# Fitting a minibinder to a DUF2218 protein

The surface this binder covers is mostly helical, with arginines, lysines and histidines set among aromatic side chains. It belongs to a DUF2218 domain-containing protein from Xanthobacteraceae.

Target sequence: MLQARAVFPTSSGSRYLQQLCKHWSHKFTVEFTPETGRIALGNDRVCRLEATPEHLVMVAEAPDAEALEHLEGVIVRHVQRFAFRENLDAVSWSAPQRN

Starting binder, 85 residues: MPRRGLSESRRREVRRRLRRLARRTGELSERDIEEAVEFYDRAQARARDGSDEEITRYYREFDRALERYFRRRGVSEEAIEEFLA

The two are predicted to dock like this:
């Protein structure tokens, strides 16, 4: 399993976290609070979210590098979609790390 | 007044994703791509007036409508699911 992490600087992280978790709860297994979220997208793909007052932390987990890179794009695109009022910029994902 | 729909950069991003889909499937013309970009633009404009809960509902409704649009154009179920994930 590979893991990567990225951060959106935003004071609205809890808002976006909850919107994304509610959106994906119609398709995937989702558990969340206003500050934490976990979405199991299937095929060993997992998105984890953490909201602080200053940041939204995103963690992608996937079985291989291609799946990980694809999942990273999915996560960022969805957060940006809900964050349309801020026009959040592209983020830098950490190098893939083995779990 | 700011644009109610997608920003210029988001329009370019959506168009790029649609062109990639068209290349994979061969089912979408350039006209289809531009029509879909307009669907995205209108969905964004609608979302600007919504509460957080309404925005979530509007995007879900939009995804279902876009799924139907792609299916009518012959895009495979696998490609649709990957695109809308």
């Amino acid at each position: 399993m590979l893991q990567a992490r990225a951060v959106f600087p935003t004071s609205s992280g809890s808002r976006y976290l909850q919107q994304l978790c509610k959106h994906w709860s119609h398709k995937f297994t989702v558990e969340f609070t206003p500050e934490t979220g976990r979405i199991a997208l299937g095929n060993d793909r997992v998105c984890r979210l953490e909201a602080t007052p200053e940041h939204l932390v995103m963690v992608a987990e996937a079985p291989d590098a291609e799946a990980l890179e694809h999942l990273e794009g999915v996560i960022v695109r969805h957060v940006q979609r809900f964050a349309f009022r801020e026009n959040l910029d592209a983020v830098s994902w950490s190098a893939p790390q083995r779990n | 007044m700011p644009r109610r729909g997608l920003s210029e950069s988001r329009r370019r991003e959506v168009r790029r994703r649609l062109r990639r889909l068209a290349r994979r499937t061969g089912e979408l013309s350039e006209r289809d791509i531009e029509e879909a970009v307009e669907f995205y633009d209108r969905a964004q404009a609608r979302a600007r007036d919504g509460s957080d809960e309404e925005i979530t509902r509007y995007y879900r409704e939009f995804d279902r409508a876009l799924e139907r649009y792609f299916r009518r154009r012959g895009v495979s179920e696998e490609a649709i699911e990957e695109f809308l994930a």

The binder leans mainly on its third helix, while its second meets a target loop at F84. Every structure and outcome here is a computed prediction, untested by experiment. Each trial is compared with the reference, the best design so far.

## Trial 1: A47F

Binder A47, in helix 2, rests against target F84. Does A47F strengthen the binder's hold?

Result: No, predicted binding gets far weaker. No reliable bound arrangement emerges, perhaps because a phenyl ring cannot fit where a methyl group sits.

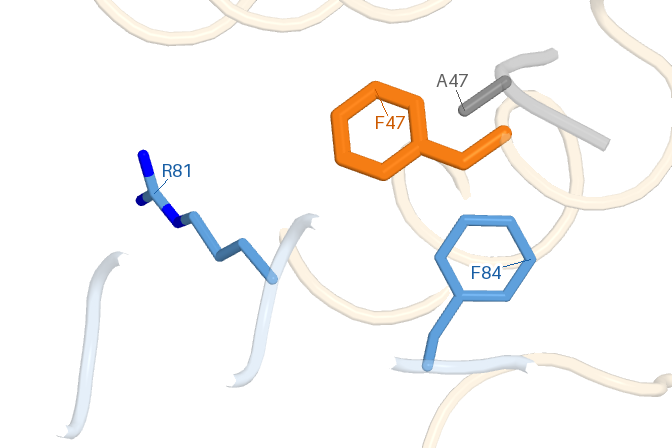
A47F near target R81 and F84, with the old side chain gray, the new one orange and target residues blue. Dashes in these pictures mark polar contacts in a single prediction; the description keeps to bonds found in a majority of the models.

## Trial 2: M1Q and T56V

Binder M1 has no lasting target contact, while T56, in helix 3, touches target H23. Should we expect M1Q with T56V to boost binding?

Result: Yes, a boost is predicted, and both swaps enter the reference. V56 nestles against target Q19, K22 and H23. Binder E53 gains a salt bridge to target K22, while binder R48 loses a backbone hydrogen bond to target R85. Valine's nonpolar packing is the likelier cause, though neither swap is tested alone.

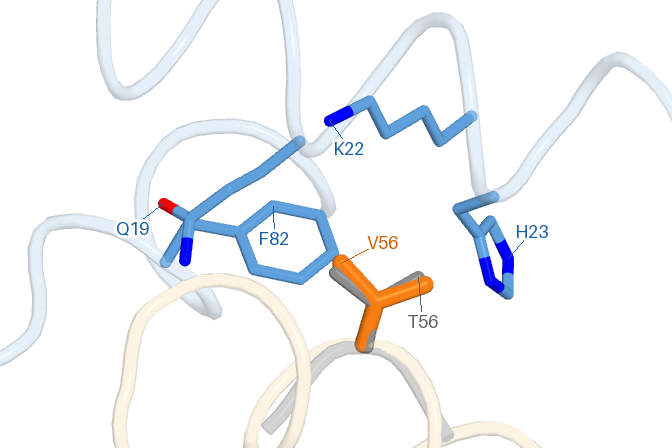
T56V with target Q19, K22, H23 and F82.

## Trial 3: E78A

Binder E78, in helix 4, does not engage the target. True or false: would E78A cost some binding?

Result: False; predicted binding is retained, and the reference stands. Alanine makes no steady contact either, which probably explains the tolerance.

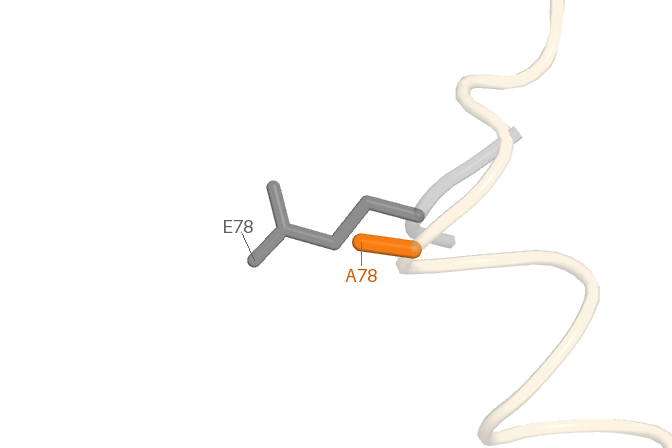
E78A, with no target residue close enough to draw.

## Trial 4: E53R and A85R

Binder E53, in helix 3, pairs with target K22, and the terminal A85 grazes target K27, V74, R77 and H78. Can you tell whether E53R with A85R improves affinity?

Result: Predicted affinity is steady, and neither swap is kept. The salt bridge disappears, and the binder's new terminal arginine lies near the like-charged target R45. Both changes look unfavorable, so the contacts do not explain the tie.

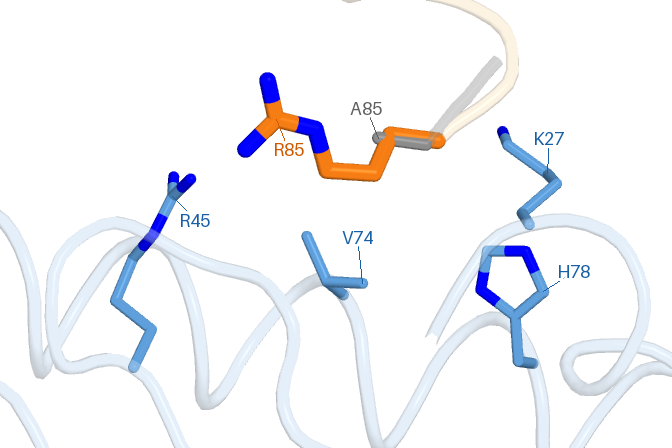
A85R with target K27, R45, V74 and H78.

## Trial 5: D63Q

Binder D63, in helix 3, forms a salt bridge with target R81. How does D63Q alter the interaction?

Result: The modelled interaction is greatly diminished, and the binder can no longer be placed with confidence. Glutamine is longer and neutral, suggesting that the charge pair anchors this helix.

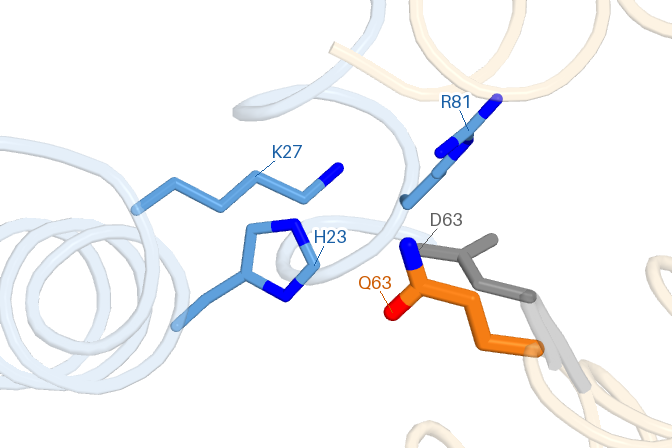
D63Q with target H23, K27 and R81.

## Trial 6: A47T and Y59H

Binder A47 meets target F84, and binder Y59, in helix 3, lies against target R81. Does A47T with Y59H tighten the hold?

Result: No, predicted binding gets weaker. T47 only brushes target F84, H59 touches target R81 and F82, and binder R48 regains its backbone bond to target R85. A branched residue at 47 or a smaller ring at 59 could be responsible.

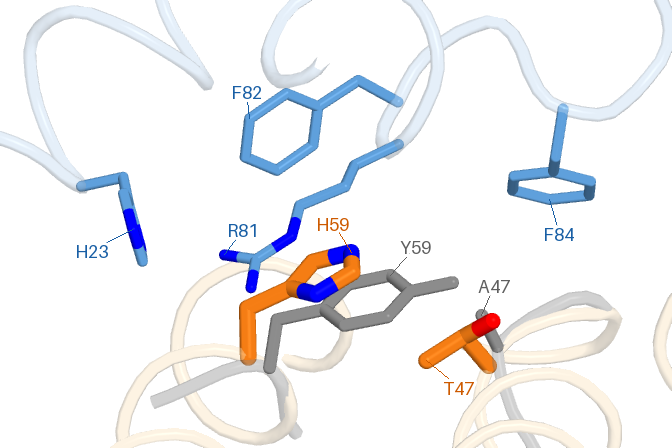
Y59H and A47T with target H23, R81, F82 and F84.

## Trial 7: R60Q

Binder R60, in helix 3, just reaches target H26. Should we expect a boost from R60Q?

Result: No, expect essentially no change; the reference stays. Q60 touches target H23 and H26 and hydrogen-bonds to the H23 backbone, while binder D63 also bonds to H23. Such bonds may simply replace those made with water.

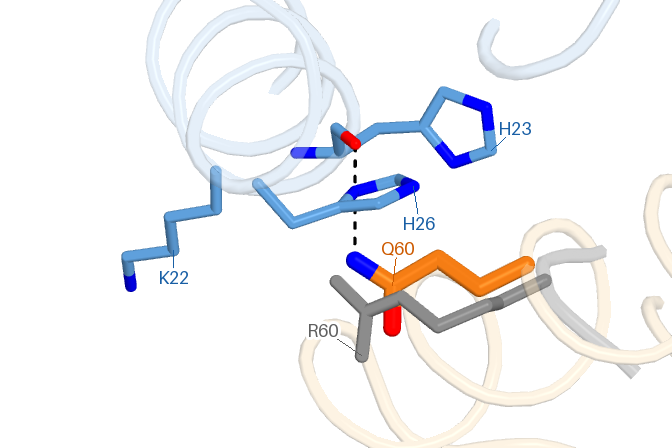
R60Q with target K22, H23 and H26.

## Trial 8: I55L

Binder I55, in helix 3, sits against target F82 and F84. True or false: would I55L cost some binding?

Result: True, a large loss is predicted. Leucine still meets both rings, and binder D52 and V56 add contacts, but binder A47 leaves target F84 and binder E53 loses its salt bridge. Moving the side chain's branch point may change how the helices seat.

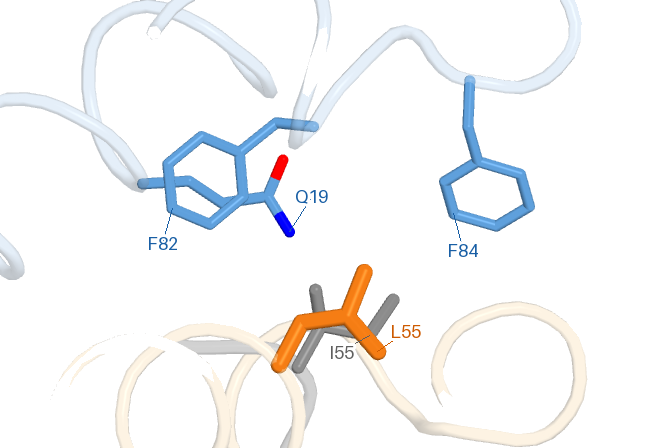
I55L with target Q19, F82 and F84.

## Trial 9: R17K and R48M

Binder R17, in helix 1, touches target R77 despite their like charges; binder R48, in helix 2, leans on target F84. Would you say R17K with R48M improves affinity?

Result: No, predicted affinity drops sharply. K17 stays near R77's charge without packing against it. M48 keeps the F84 contact and makes a backbone bond to target R85. Binder V56 and R60 gain contacts, but A47 loses its own. This trial cannot apportion the blame.

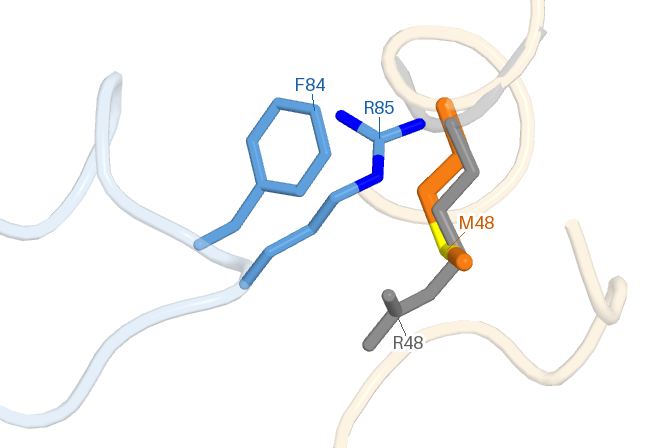
R48M with target F84 and R85.

## Trial 10: V56A

Binder V56 fits against target Q19, K22 and H23. What does V56A do to the interaction?

Result: The predicted interaction is much diminished. Alanine merely skims target F82. Binder D52 loses its backbone bond to target Q19 and binder E53 its salt bridge, although R48's backbone bond returns. Valine's bulk apparently fills this spot and steadies its neighbors.

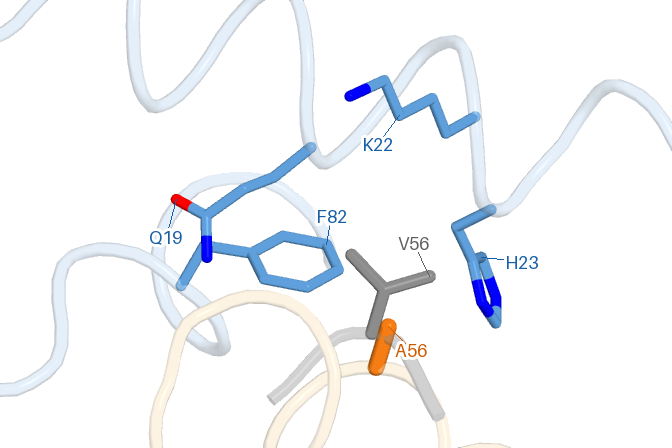
V56A with target Q19, K22, H23 and F82.

## Trial 11: Y59V

Binder Y59 lies along target R81. Does Y59V strengthen the binder's grip?

Result: No, computed binding weakens. Valine touches target R81 and F82, but has neither a hydroxyl nor a broad ring, and its branching suits helices poorly. Any of these might contribute.

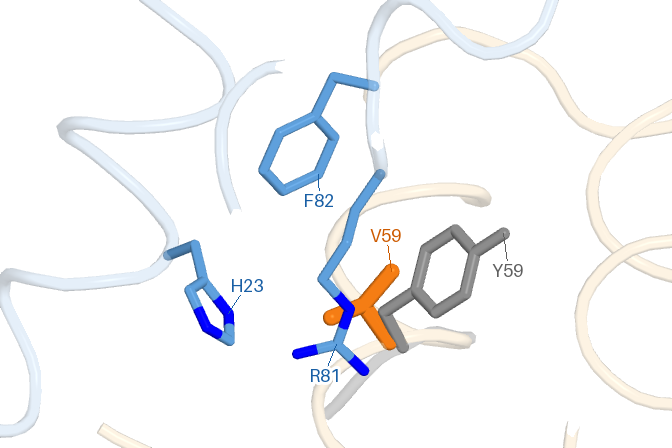
Y59V with target H23, R81 and F82.

## Trial 12: R48M and E53D

Binder R48 contacts target F84, and binder E53 pairs with target K22. Should we expect R48M with E53D to boost binding?

Result: No, expect little change; neither is kept. M48 preserves the packing and D53 the salt bridge, while binder V56 reaches target F82 and binder A47 leaves F84. Methionine's tolerance here casts suspicion on R17K in trial 9, without isolating it.

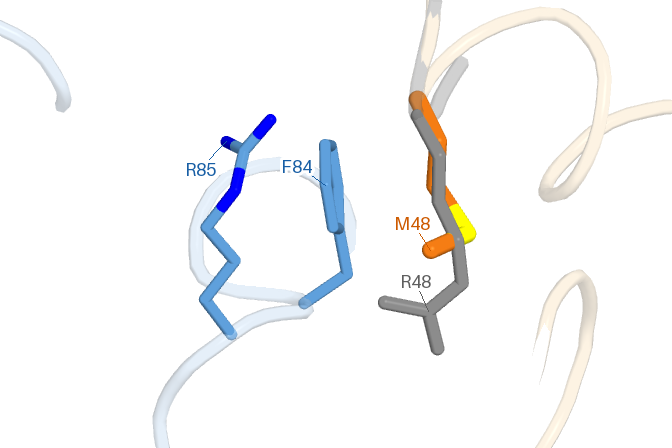
R48M with target F84 and R85.

## Trial 13: R10F and R17P

In helix 1, binder R10 hydrogen-bonds to target Q80 and pairs with target D89, while binder R17 touches target R77. True or false: would R10F with R17P cost binding?

Result: False; modelled binding holds, and the reference is unchanged. F10 lies against target R77, Q80 and R81, while P17 hardly reaches R77. Binder S9, R16 and Y40 gain contacts as A47 and R48 part from target F84. Proline usually disturbs helices, so gains may be offsetting losses in a shifted fit.

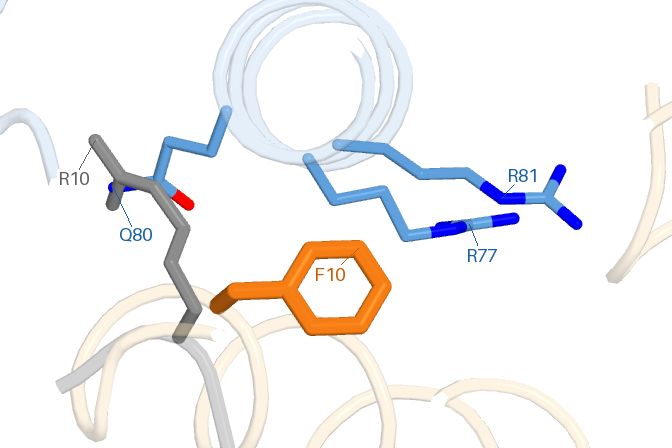
R10F with target R77, Q80 and R81, the old binder laid onto the new pose.

## Trial 14: A85L

Binder A85 makes only glancing contact with target K27, V74, R77 and H78. Can you tell whether A85L improves affinity?

Result: Predicted affinity improves, and A85L joins the reference. Leucine settles against target W24, F28 and V74, with a backbone hydrogen bond to target R77. It probably buries a hydrophobic patch that alanine is too short to cover and arginine too polar to suit.

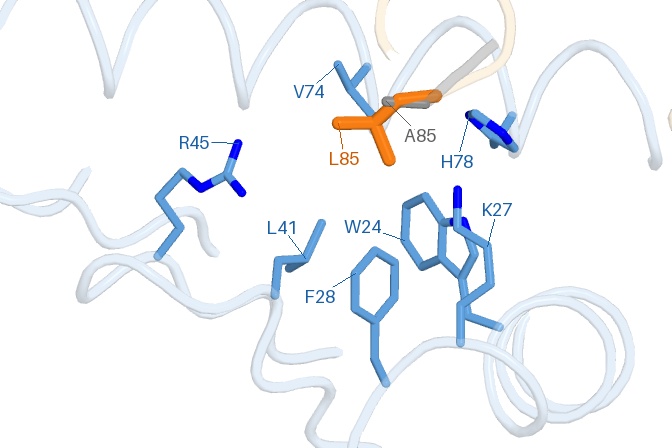
A85L with target W24, K27, F28, L41, R45, V74 and H78.

## Trial 15: R3E

Binder R3, in the opening loop, has no stable partner on the target. How does R3E alter the interaction?

Result: It leaves the predicted interaction about the same and is not kept. Glutamate finds no partner either, so the reversed charge is probably too remote to matter.

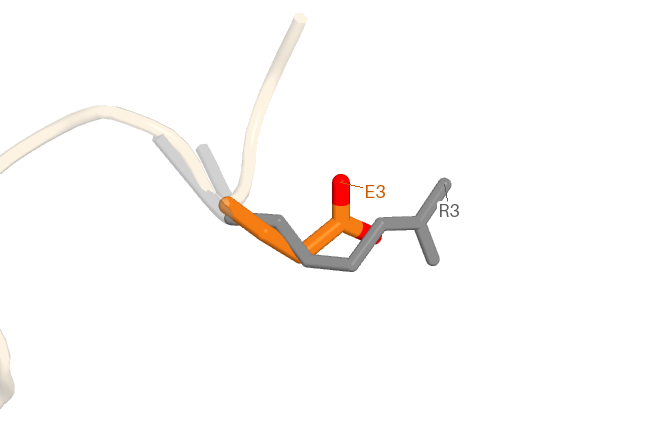
R3E, with no target residue near enough to show.

## Trial 16: Y59S and R64A

In the current reference, binder Y59 touches target R81 and F82 and hydrogen-bonds to the R81 backbone. Binder R64, also in helix 3, has no steady contact. Does Y59S with R64A strengthen the hold?

Result: No, predicted binding stays roughly where it was, and the reference stands. S59 hydrogen-bonds to target H23 and R81 and touches F82; A64 remains uninvolved. Binder R60 bonds to target H23 and S25, and binder R10 meets target Q80. These contacts may compensate for the ring; neither valine nor histidine forms serine's bonds, though both are tried in an earlier reference.

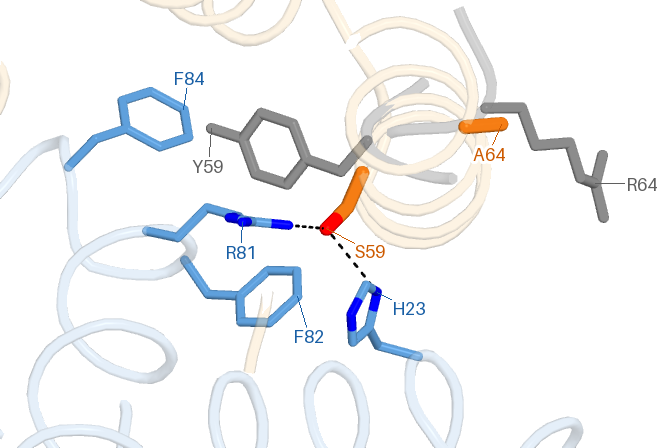
Y59S and R64A with target H23, R81, F82 and F84.

## Trial 17: S7L

Binder S7, in the loop before helix 1, makes no lasting target contact. Should we expect S7L to boost binding?

Result: No, expect a steep decline. Leucine also stays off the target, while binder Q44 loses target F84 and binder R10 bonds to that residue's backbone. The contacts hardly explain so large a loss; serine may cap the start of helix 1.

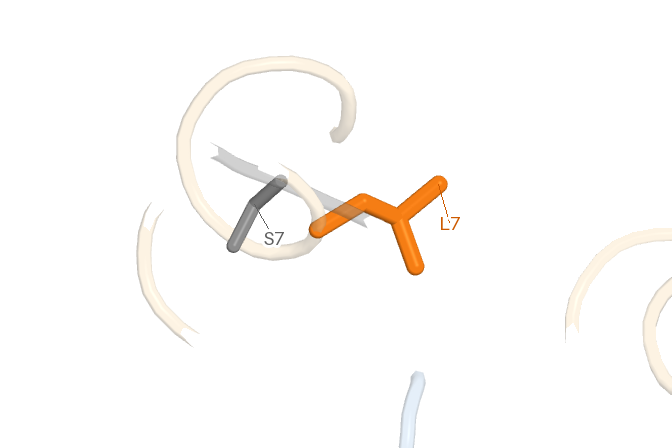
S7L, with no target residue within drawing range.

## Trial 18: G50A and Y59S

Binder G50, in the loop between helices 2 and 3, grazes target R85, and binder Y59 engages target R81 and F82. True or false: would G50A with Y59S cost binding?

Result: False; predicted binding is retained, and neither is kept. A50 still only grazes R85, and S59 again bonds to target H23 and R81. Binder R60 and D63 gain hydrogen bonds, perhaps balancing the loss of R48's packing and E53's salt bridge.

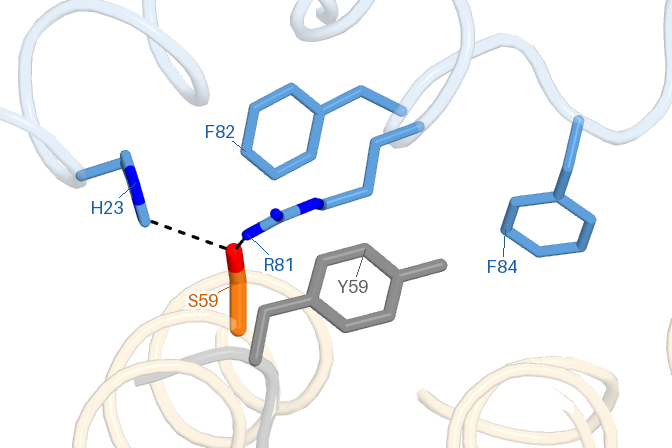
Y59S with target H23, R81, F82 and F84.

## The design carrying M1Q, T56V and A85L

The best design is predicted to bind better than the start, with a confidently modelled interface.

Final sequence: QPRRGLSESRRREVRRRLRRLARRTGELSERDIEEAVEFYDRAQARARDGSDEEIVRYYREFDRALERYFRRRGVSEEAIEEFLL

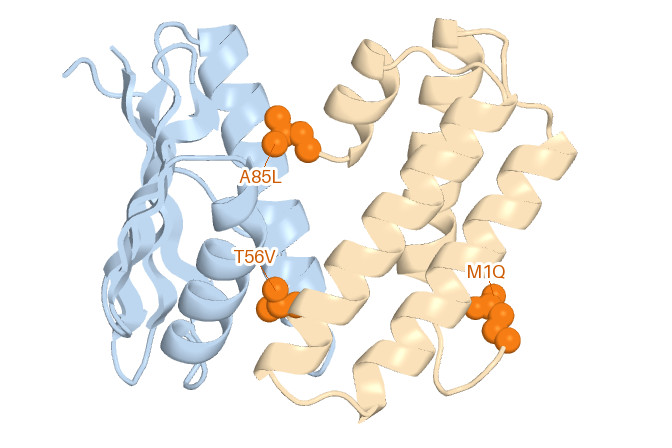
The whole final complex, target pale blue and binder pale orange, with side chains that differ from the start as orange spheres.

So what does this target want? The predictions favor closely fitted nonpolar side chains on the binder: alanine at 47 against target F84, isoleucine at 55 against F82 and F84, valine at 56 against Q19, K22 and H23, and leucine at 85 against W24, F28 and V74.

They also favor aspartate at binder position 63, opposite target R81. Binder D52 and E53 pair with target R15 and K22, though D52 is never varied and E53 appears replaceable. Binder position 59 accepts tyrosine or, in the combinations tried, serine, both bearing a hydroxyl.

In the binder, the predictions argue against enlarging A47, shrinking V56, replacing D63 with glutamine, putting valine at 59, or combining R17K with R48M. They also disfavor leucine at 55 or 7: a swap can be costly even when it looks conservative or lies outside the interface.